Shaping a nanobody to the helices of TetR

A tryptophan on one helix of TetR, a regulatory protein from Cyanobacteriota, offers a broad aromatic face around which a nanobody gathers several side chains. All structures and binding effects described here are computed, and none has been measured.

Target sequence: MENKTALKILDVAQDMVRNRGYSAFSYADIAAEVGIRKASIHYHFASKDDLVRSLVQRYRANMSRDCDWISHYSERLDIRLMQFVGLYRDGLDKKQICLCAMLSADFAVLPEATKEEIQAFFQETETWLTELLQKGESNRLWACRPSAQAEAKGLIALLQGSQLIARSSANPAETFDNIVRPLLAAKFSLQY

Starting nanobody: QVQLVESGGGLVQAGGSLRLSCAASGFTLSNWINRWYRQAPGKEREWVAAIGGFGGFTYYADSVKGRFTISRDNAKNTVYLQMNSLKPEDTAVYYCNVLVVYTVTDEEDYWGQGTQVTVSA

In silico complex, binder last:
Amino acid sequence: MENKTALKILDVAQDMVRNRGYSAFSYADIAAEVGIRKASIHYHFASKDDLVRSLVQRYRANMSRDCDWISHYSERLDIRLMQFVGLYRDGLDKKQICLCAMLSADFAVLPEATKEEIQAFFQETETWLTELLQKGESNRLWACRPSAQAEAKGLIALLQGSQLIARSSANPAETFDNIVRPLLAAKFSLQY
Amino acid sequence: QVQLVESGGGLVQAGGSLRLSCAASGFTLSNWINRWYRQAPGKEREWVAAIGGFGGFTYYADSVKGRFTISRDNAKNTVYLQMNSLKPEDTAVYYCNVLVVYTVTDEEDYWGQGTQVTVSA
């Protein structure tokens, strides 16, 4: 019962942060969208910091599950890499990007517990991608230079930066693909 | 109230088609992995298809690949299972499933009530 209202609040807040960032939404905005009073939001999340920490926690867990499904159900390593890249296209048609990228712009003003969650998100994503790139190198699908970890860091930075550029364009998904596809084809021989 | 409601089941002859729907209320389906399961009489529940949260990638059990298509309409907050070339062995109760995550350690598994699909020879 109470978890249902919290879930709806988190869904709405996630959309707002992914579009507007930390500073540009309020409990009044959420209350209007959900159709509840601000006091009901404060009951579930006493502060904006509590709300945002909860958003990062669930976003982190959700990303991990999508990556687990890719690993478990996609047999070809090149398809897994293409699917991972595809995760970064989510929400671009609405000019939304990665939650943690949006929050990193305000990193200095976030509470330490929230900073730790964002850091864990990036570390877990890097680890998963490093393992995939290492497996592809071991199977002679591509070369990692200077290392699989360095390539993983660089690819995540490319994807996050491509989202930022793409969201400001007239056709975000097309702009994202036009940045990312040629680079992945050249580096990893992917047919994006 | 968080709820998943399946519809679209029924009786169909072998070779026919059905489209199942699972409408969600109380949360946004596209934030999560959505799955279809089925359970035939006297058998264990088995996974059929999934659609991812991010990216919306689709996955299928080998027994249904090429015949079934999972899709999601985000505006209607509904996931579908299009079932073509149906066989008697597809006869089962079909269940919609979502695992909702609140934190790394706090999660809740949601199931629909199921919808009966019967494929006659």
């Amino acid at each position: 019962m109470e978890n249902k209202t919290a879930l709806k609040i988190l869904d709405v807040a996630q959309d707002m942060v992914r579009n507007r960032g930390y500073s540009a939404f309020s409990y009044a905005d959420i209350a209007a969208e959900v159709g509840i009073r601000k006091a009901s939001i404060h009951y579930h999340f006493a502060s904006k910091d509590d709300l945002v920490r909860s958003l990062v926690q669930r976003y982190r867990a959700n990303m991990s599950r999508d990556c687990d499904w890719i690993s478990h159900y996609s047999e070809r390593l090149d398809i897994r890499l293409m699917q991972f890249v595809g995760l970064y296209r989510d929400g671009l048609d609405k000019k939304q990007i990665c939650l943690c990228a949006m929050l990193s712009a305000d990193f200095a003003v976030l509470p330490e517990a929230t900073k730790e969650e964002i850091q864990a998100f990036f570390q877990e994503t890097e680890t998963w991608l490093t393992e995939l790139l290492q497996k592809g190198e071991s199977n002679r699908l591509w070369a990692c230079r200077p290392s699989a970890q360095a390539e993983a860091k660089g690819l995540i930075a490319l994807l996050q930066g491509s989202q930022l550029i793409a969201r400001s364009s007239a056709n975000p998904a097309e702009t994202f693909d036009n940045i990312v596809r040629p680079l992945l084809a050249a580096k990893f021989s992917l047919q994006y | 109230q968080v709820q998943l409601v399946e519809s679209g089941g029924g009786l169909v002859q072998a070779g026919g088609s059905l489209r199942l729907s699972c409408a969600a209320s109380g949360f946004t389906l596209s934030n999560w992995i959505n799955r279809w399961y089925r359970q035939a009489p006297g058998k264990e529940r088995e996974w059929v298809a999934a659609i991812g949260g991010f990216g919306g990638f689709t996955y299928y059990a080998d027994s249904v690949k090429g015949r079934f298509t999972i899709s999601r309409d985000n505006a209607k907050n509904t996931v579908y299972l299009q079932m073509n070339s149906l066989k008697p062995e597809d006869t089962a109760v079909y269940y919609c499933n979502v695992l909702v995550v609140y934190t790394v350690t706090d999660e809740e598994d949601y199931w629909g009530q199921g919808t009966q699909v019967t494929v006659s020879a």

Numbering runs sequentially along each chain, without a standard antibody scheme. The tryptophan is target W69, and the nanobody meets it with I33, R35, W47, A50 and Y59. Of the three binding loops, CDR1 also reaches target L7, D11 and Q14, CDR2 lies around D66 and L87, and CDR3 runs from N3 across to R65. Each design mutates the working design, the best so far, and is compared with it.

F27Q replaces a CDR1 phenylalanine that rests against target L7. Predicted affinity is far lower, and the model finds no reliable binding arrangement. A polar amide is probably a poor partner for leucine, and the ring may also support the loop's shape.

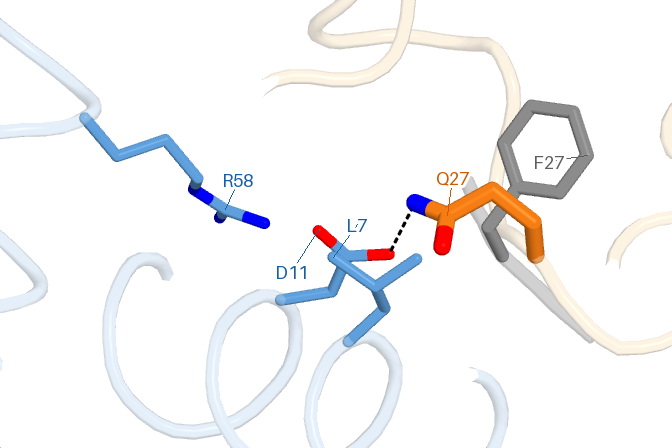
F27Q near target L7, D11 and R58, with the old side chain gray, the new one orange and target residues blue. Only one of the repeated predictions is pictured each time, with dashes for its possible hydrogen bonds; a bond that most other predictions lack is treated as absent in the text.

L99N changes a CDR3 leucine that only grazes target R65. The modelled interaction gets stronger, and this becomes the working design. N99 hydrogen-bonds to R65, with both side-chain and backbone bonding, while binder V104 gains contact with target Q57 and binder V101 leaves R65. An amide can accept hydrogen bonds from arginine, as leucine's side chain cannot, which plausibly explains the gain.

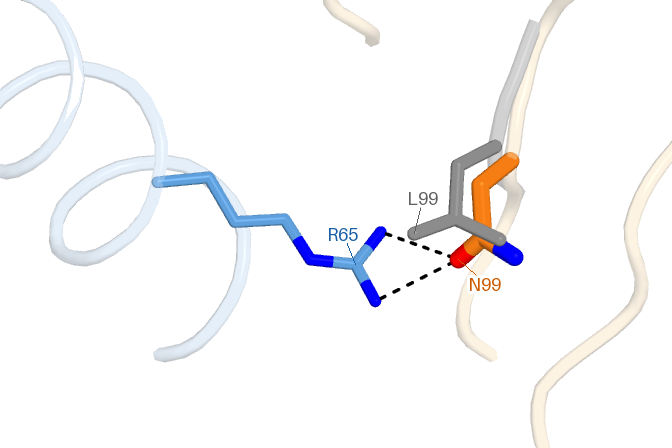
L99N beside target R65.

G55P alters a CDR2 glycine lying loosely by target G86, L87 and D90. The variant is expected to be a much weaker binder. No dependable pose emerges, perhaps because proline restricts the backbone and removes its amide hydrogen where the loop needs to turn.

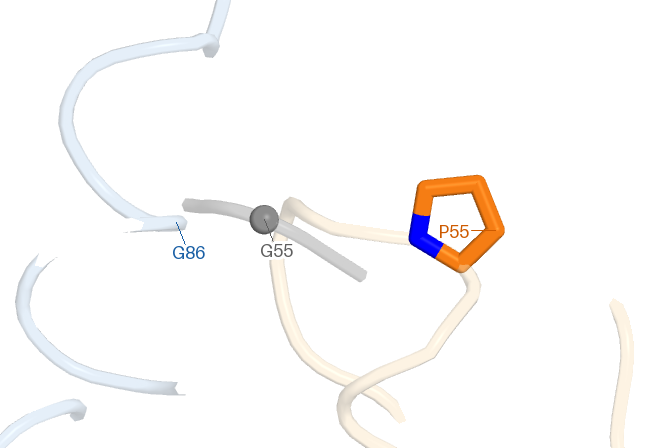
G55P laid onto the earlier design's pose, near target G86.

In CDR1, I33P replaces an isoleucine that spans target R65, D66 and W69. Predicted affinity falls sharply. Proline keeps only the W69 contact, and binder W47 loses its own hold on that ring. Shorter reach and a distorted backbone may both contribute.

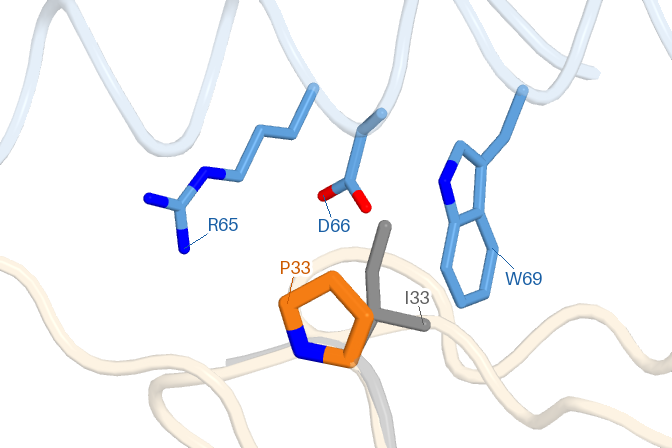
I33P with target R65, D66 and W69.

G52K puts lysine in place of a CDR2 glycine that just brushes target D66. The modelled interaction gets much weaker. Despite their opposite charges, K52 lies against D66 without forming a salt bridge. Binder G53 loses its backbone hydrogen bond to D66, and binder I33 and F54 lose contacts too, suggesting that the added bulk displaces its neighbours.

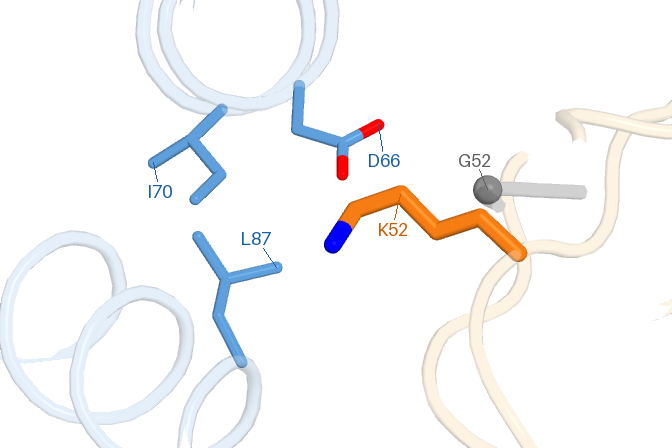
G52K among target D66, I70 and L87.

Next door, G53Y changes the glycine that makes this backbone bond to target D66. Predicted affinity is much lower. The bond survives, and the tyrosine adds a hydrogen bond to target Q14 and contacts with target Y59 and N62. However, binder T28 loses a hydrogen bond to D11, and binder N99 its backbone bond to R65. Accommodating the ring may cost more than its contacts return.

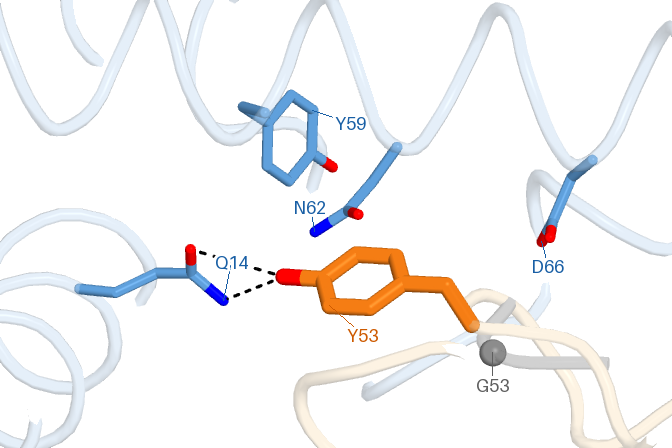
G53Y with target Q14, Y59, N62 and D66.

F54Y adds a hydroxyl to the CDR2 phenylalanine nestled among target Y59, N62, M63, D66, L87 and D90, with its backbone bonded to D66. This is expected to be a far weaker binder, and the model cannot place it with confidence. The pocket probably lacks room or a suitable partner for a polar tip.

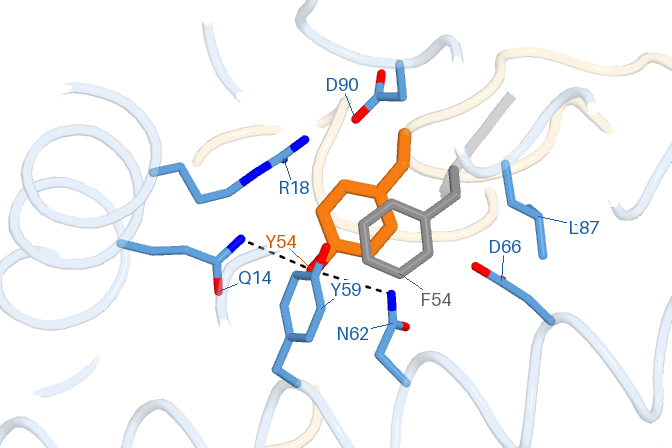
F54Y amid target Q14, R18, Y59, N62, D66, L87 and D90.

Y102S shortens a CDR3 tyrosine that leans on target N3 and L7. The modelled interaction gets weaker. Serine makes only glancing contact with target L10, S54 and R58, although binder E108 now reaches N3. It is probably too small to cover this partly hydrophobic patch.

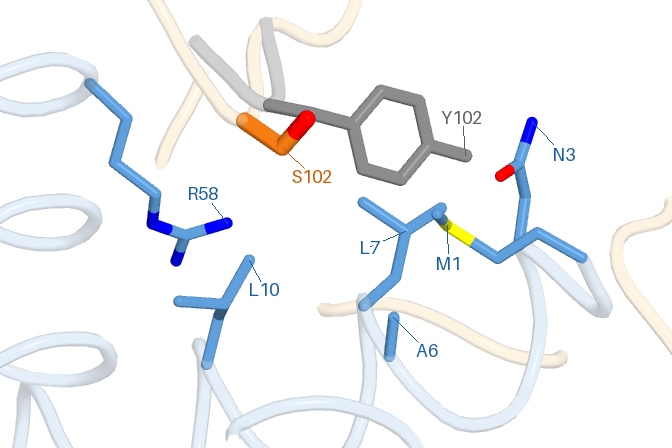
Y102S near target M1, N3, A6, L7, L10 and R58.

F57I+Y102L changes that same tyrosine along with a CDR2 phenylalanine lying against target Q83, G86 and L87. Predicted affinity is higher, and both mutations join L99N in the working design. I57 keeps Q83 and L87 and trades G86 for I70, L102 keeps L7, and binder G55 gains a backbone hydrogen bond to D90. The aliphatic side chains may let the loops settle better, but neither can be credited separately.

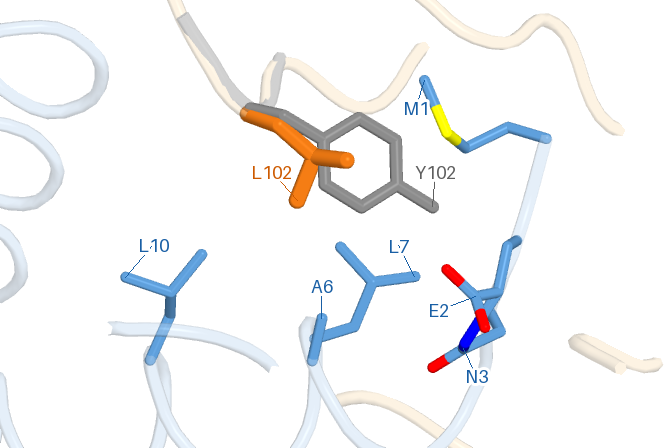
Y102L, one mutation of the pair, near target M1, E2, N3, A6, L7 and L10.

W32Y+T103G replaces a CDR1 tryptophan resting on target R58 and N62, and a CDR3 threonine in slight contact with target Q57. Predicted affinity is about the same, so neither is kept. Y32 touches L7 and hydrogen-bonds to D11 and R58, while G103 skims R58 and A61. Binder V101 shifts from A61 to R65. The mutations could each be neutral or could offset one another.

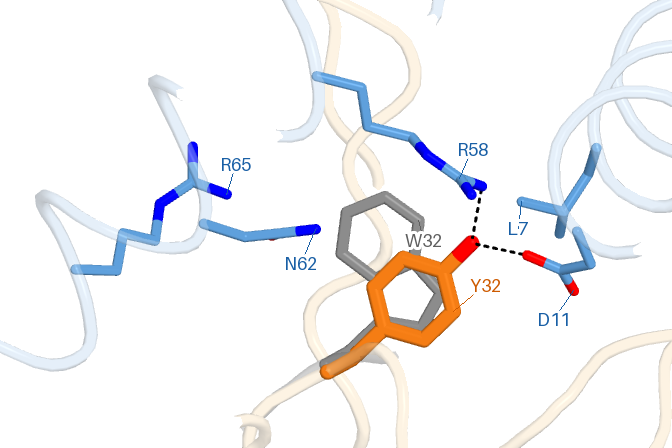
W32Y, one mutation of the pair, with target L7, D11, R58, N62 and R65.

I33A+I57F trims the isoleucine over target R65, D66 and W69, and restores phenylalanine where isoleucine meets target I70, Q83 and L87. The modelled interaction weakens greatly. A33 only grazes N62, and F57 exchanges I70 for G86. Binder W47 again leaves W69, and binder G55 loses its bond to D90. Poorer coverage of W69 would echo I33P, though either mutation may share the blame.

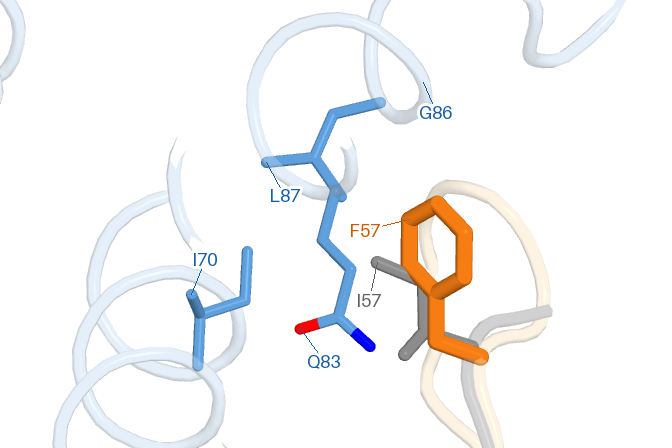
I57F, one mutation of the pair, with target I70, Q83, G86 and L87.

L102F enlarges the CDR3 leucine that touches target L7. Predicted affinity hardly moves, and leucine stays. F102 reaches both L7 and L10 and forms a backbone-to-backbone hydrogen bond with R58. These gains may be balanced by binder I57 leaving I70 and binder V104 leaving Q57.

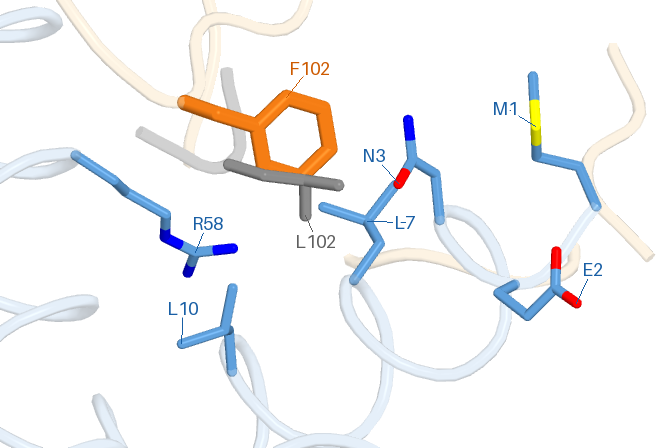
L102F near target M1, E2, N3, L7, L10 and R58.

F54R+V100G replaces the phenylalanine in the pocket by target M63 and L87, and a CDR3 valine that contacts target L7. The result is expected to be a much weaker binder. R54 hydrogen-bonds to target Y59 and touches L87 and D90, but gives up N62, M63 and D66, including the backbone bond. G100 loses L7. A charged group may suit the pocket poorly, but the missing valine could matter too.

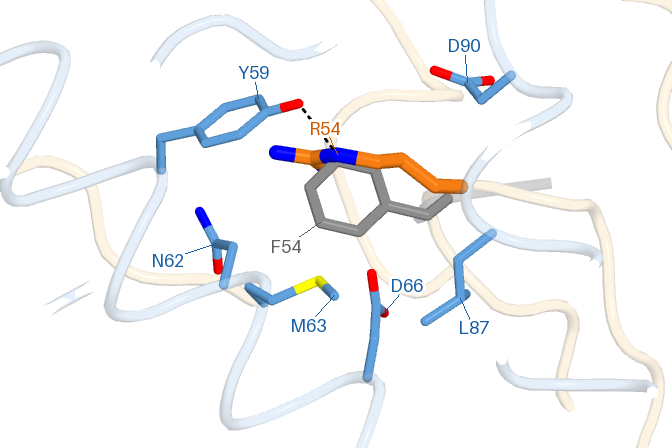
F54R, one mutation of the pair, among target Y59, N62, M63, D66, L87 and D90.

L102H offers a polar ring in place of the leucine against target L7. The modelled interaction is essentially unchanged, and the working design stands. H102 lacks the L7 contact but bonds backbone to backbone with R58, while binder N99 loses its backbone bond to R65. With leucine, phenylalanine and histidine faring alike, the position seems to tolerate varied chemistry given more bulk than serine.

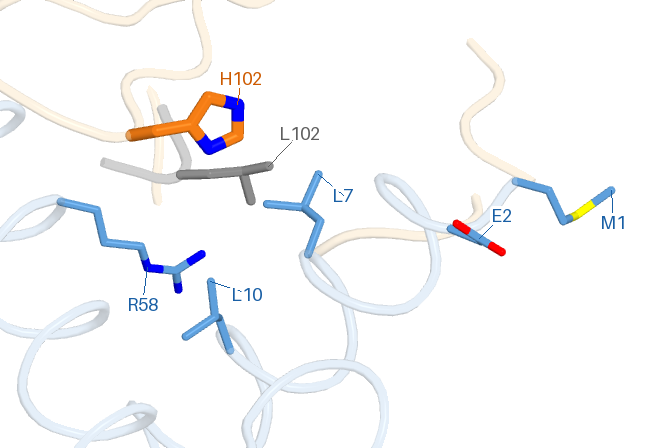
L102H near target M1, E2, L7, L10 and R58.

I33D+G52F changes both the isoleucine across target R65, D66 and W69 and the glycine beside D66. Predicted affinity drops steeply. D33 forms a salt bridge with R65 but sits near the like charge of D66, and binder R35 comes close to the similarly positive R65. F52 contacts D66, W69, I70 and L87, yet binder G53 loses its bond to D66, as with G52K. Repulsion and crowding are both plausible causes.

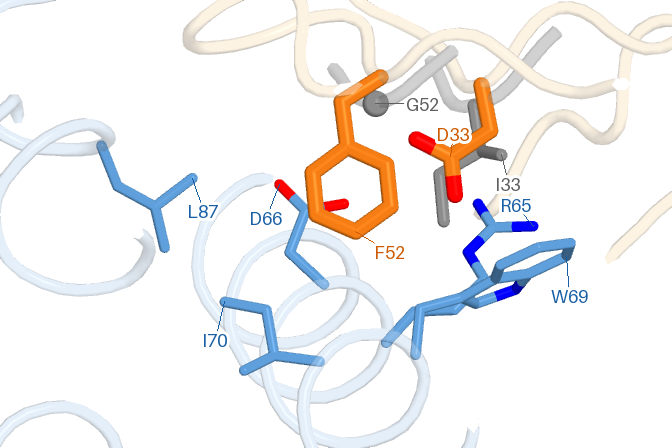
I33D+G52F with target R65, D66, W69, I70 and L87.

W32Y on its own replaces the tryptophan against target R58 and N62, leaving binder T103 intact. The modelled interaction gets stronger, and the mutation enters the working design. Y32 lies along R58 and hydrogen-bonds to it. Backbone bonds form from binder V101 to N62 and from binder L102 to R58, while those from binder N31 to N62 and N99 to R65 disappear. The smaller ring may let CDR3 seat better, and the comparison suggests that T103G cancelled this benefit earlier.

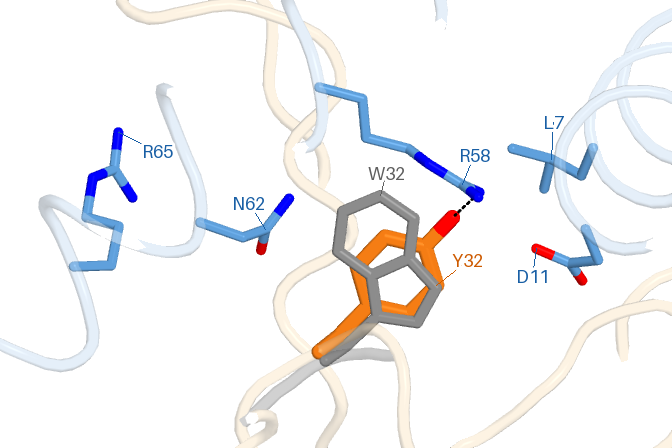
W32Y alone, with target L7, D11, R58, N62 and R65.

Y110F removes the hydroxyl from a CDR3 tyrosine at the fringe of target N3. Predicted affinity stays about level, and the mutation is not kept. F110 has no lasting target contact, though binder E108 picks up M1. This position probably contributes little to the interface.

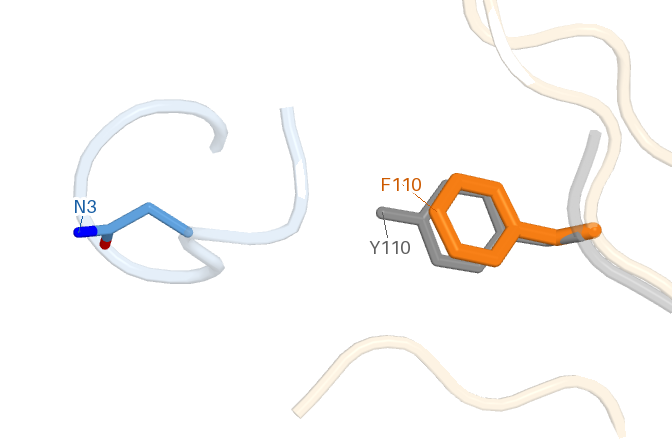
Y110F near target N3.

The best design overall carries W32Y+F57I+L99N+Y102L. It is expected to be a much stronger binder than the starting nanobody, and its interface is predicted with confidence.

Final nanobody: QVQLVESGGGLVQAGGSLRLSCAASGFTLSNYINRWYRQAPGKEREWVAAIGGFGGITYYADSVKGRFTISRDNAKNTVYLQMNSLKPEDTAVYYCNVNVVLTVTDEEDYWGQGTQVTVSA

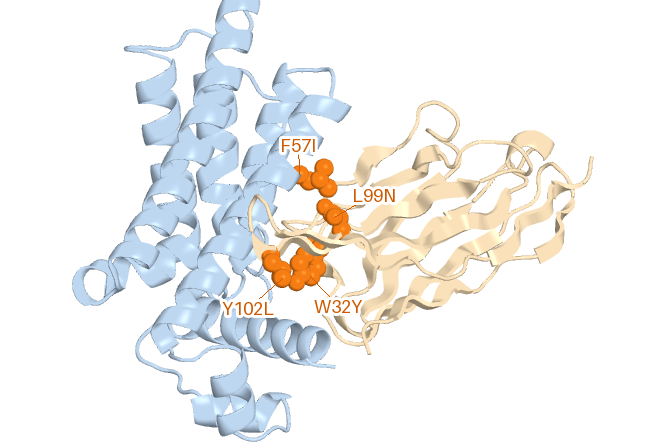
The final complex, with the target pale blue, the binder pale orange and side chains that differ from the start as orange spheres.

The predictions favor a binder that fills this site's hydrophobic features closely. Binder F54 suits the pocket by target Y59, M63 and L87, I33 and W47 cover target W69, and F27 meets target L7. Isoleucine at binder position 57, adopted together with leucine at 102, reaches target I70 and L87. Position 102 accepts several medium or large side chains, and position 110 takes either tyrosine or phenylalanine.

The target's arginines favor neutral hydrogen-bonding partners, binder Y32 for R58 and N99 for R65, alongside the existing salt bridge from binder E107 to R65. Glycines at binder positions 52, 53 and 55 appear to let the CDR2 backbone approach target D66 and D90. The predictions argue against bulk or proline at those glycines, polar replacements for F27 or F54, and shortening or charging I33. A new contact appears worthwhile only when it does not cost the surrounding interface more than it adds.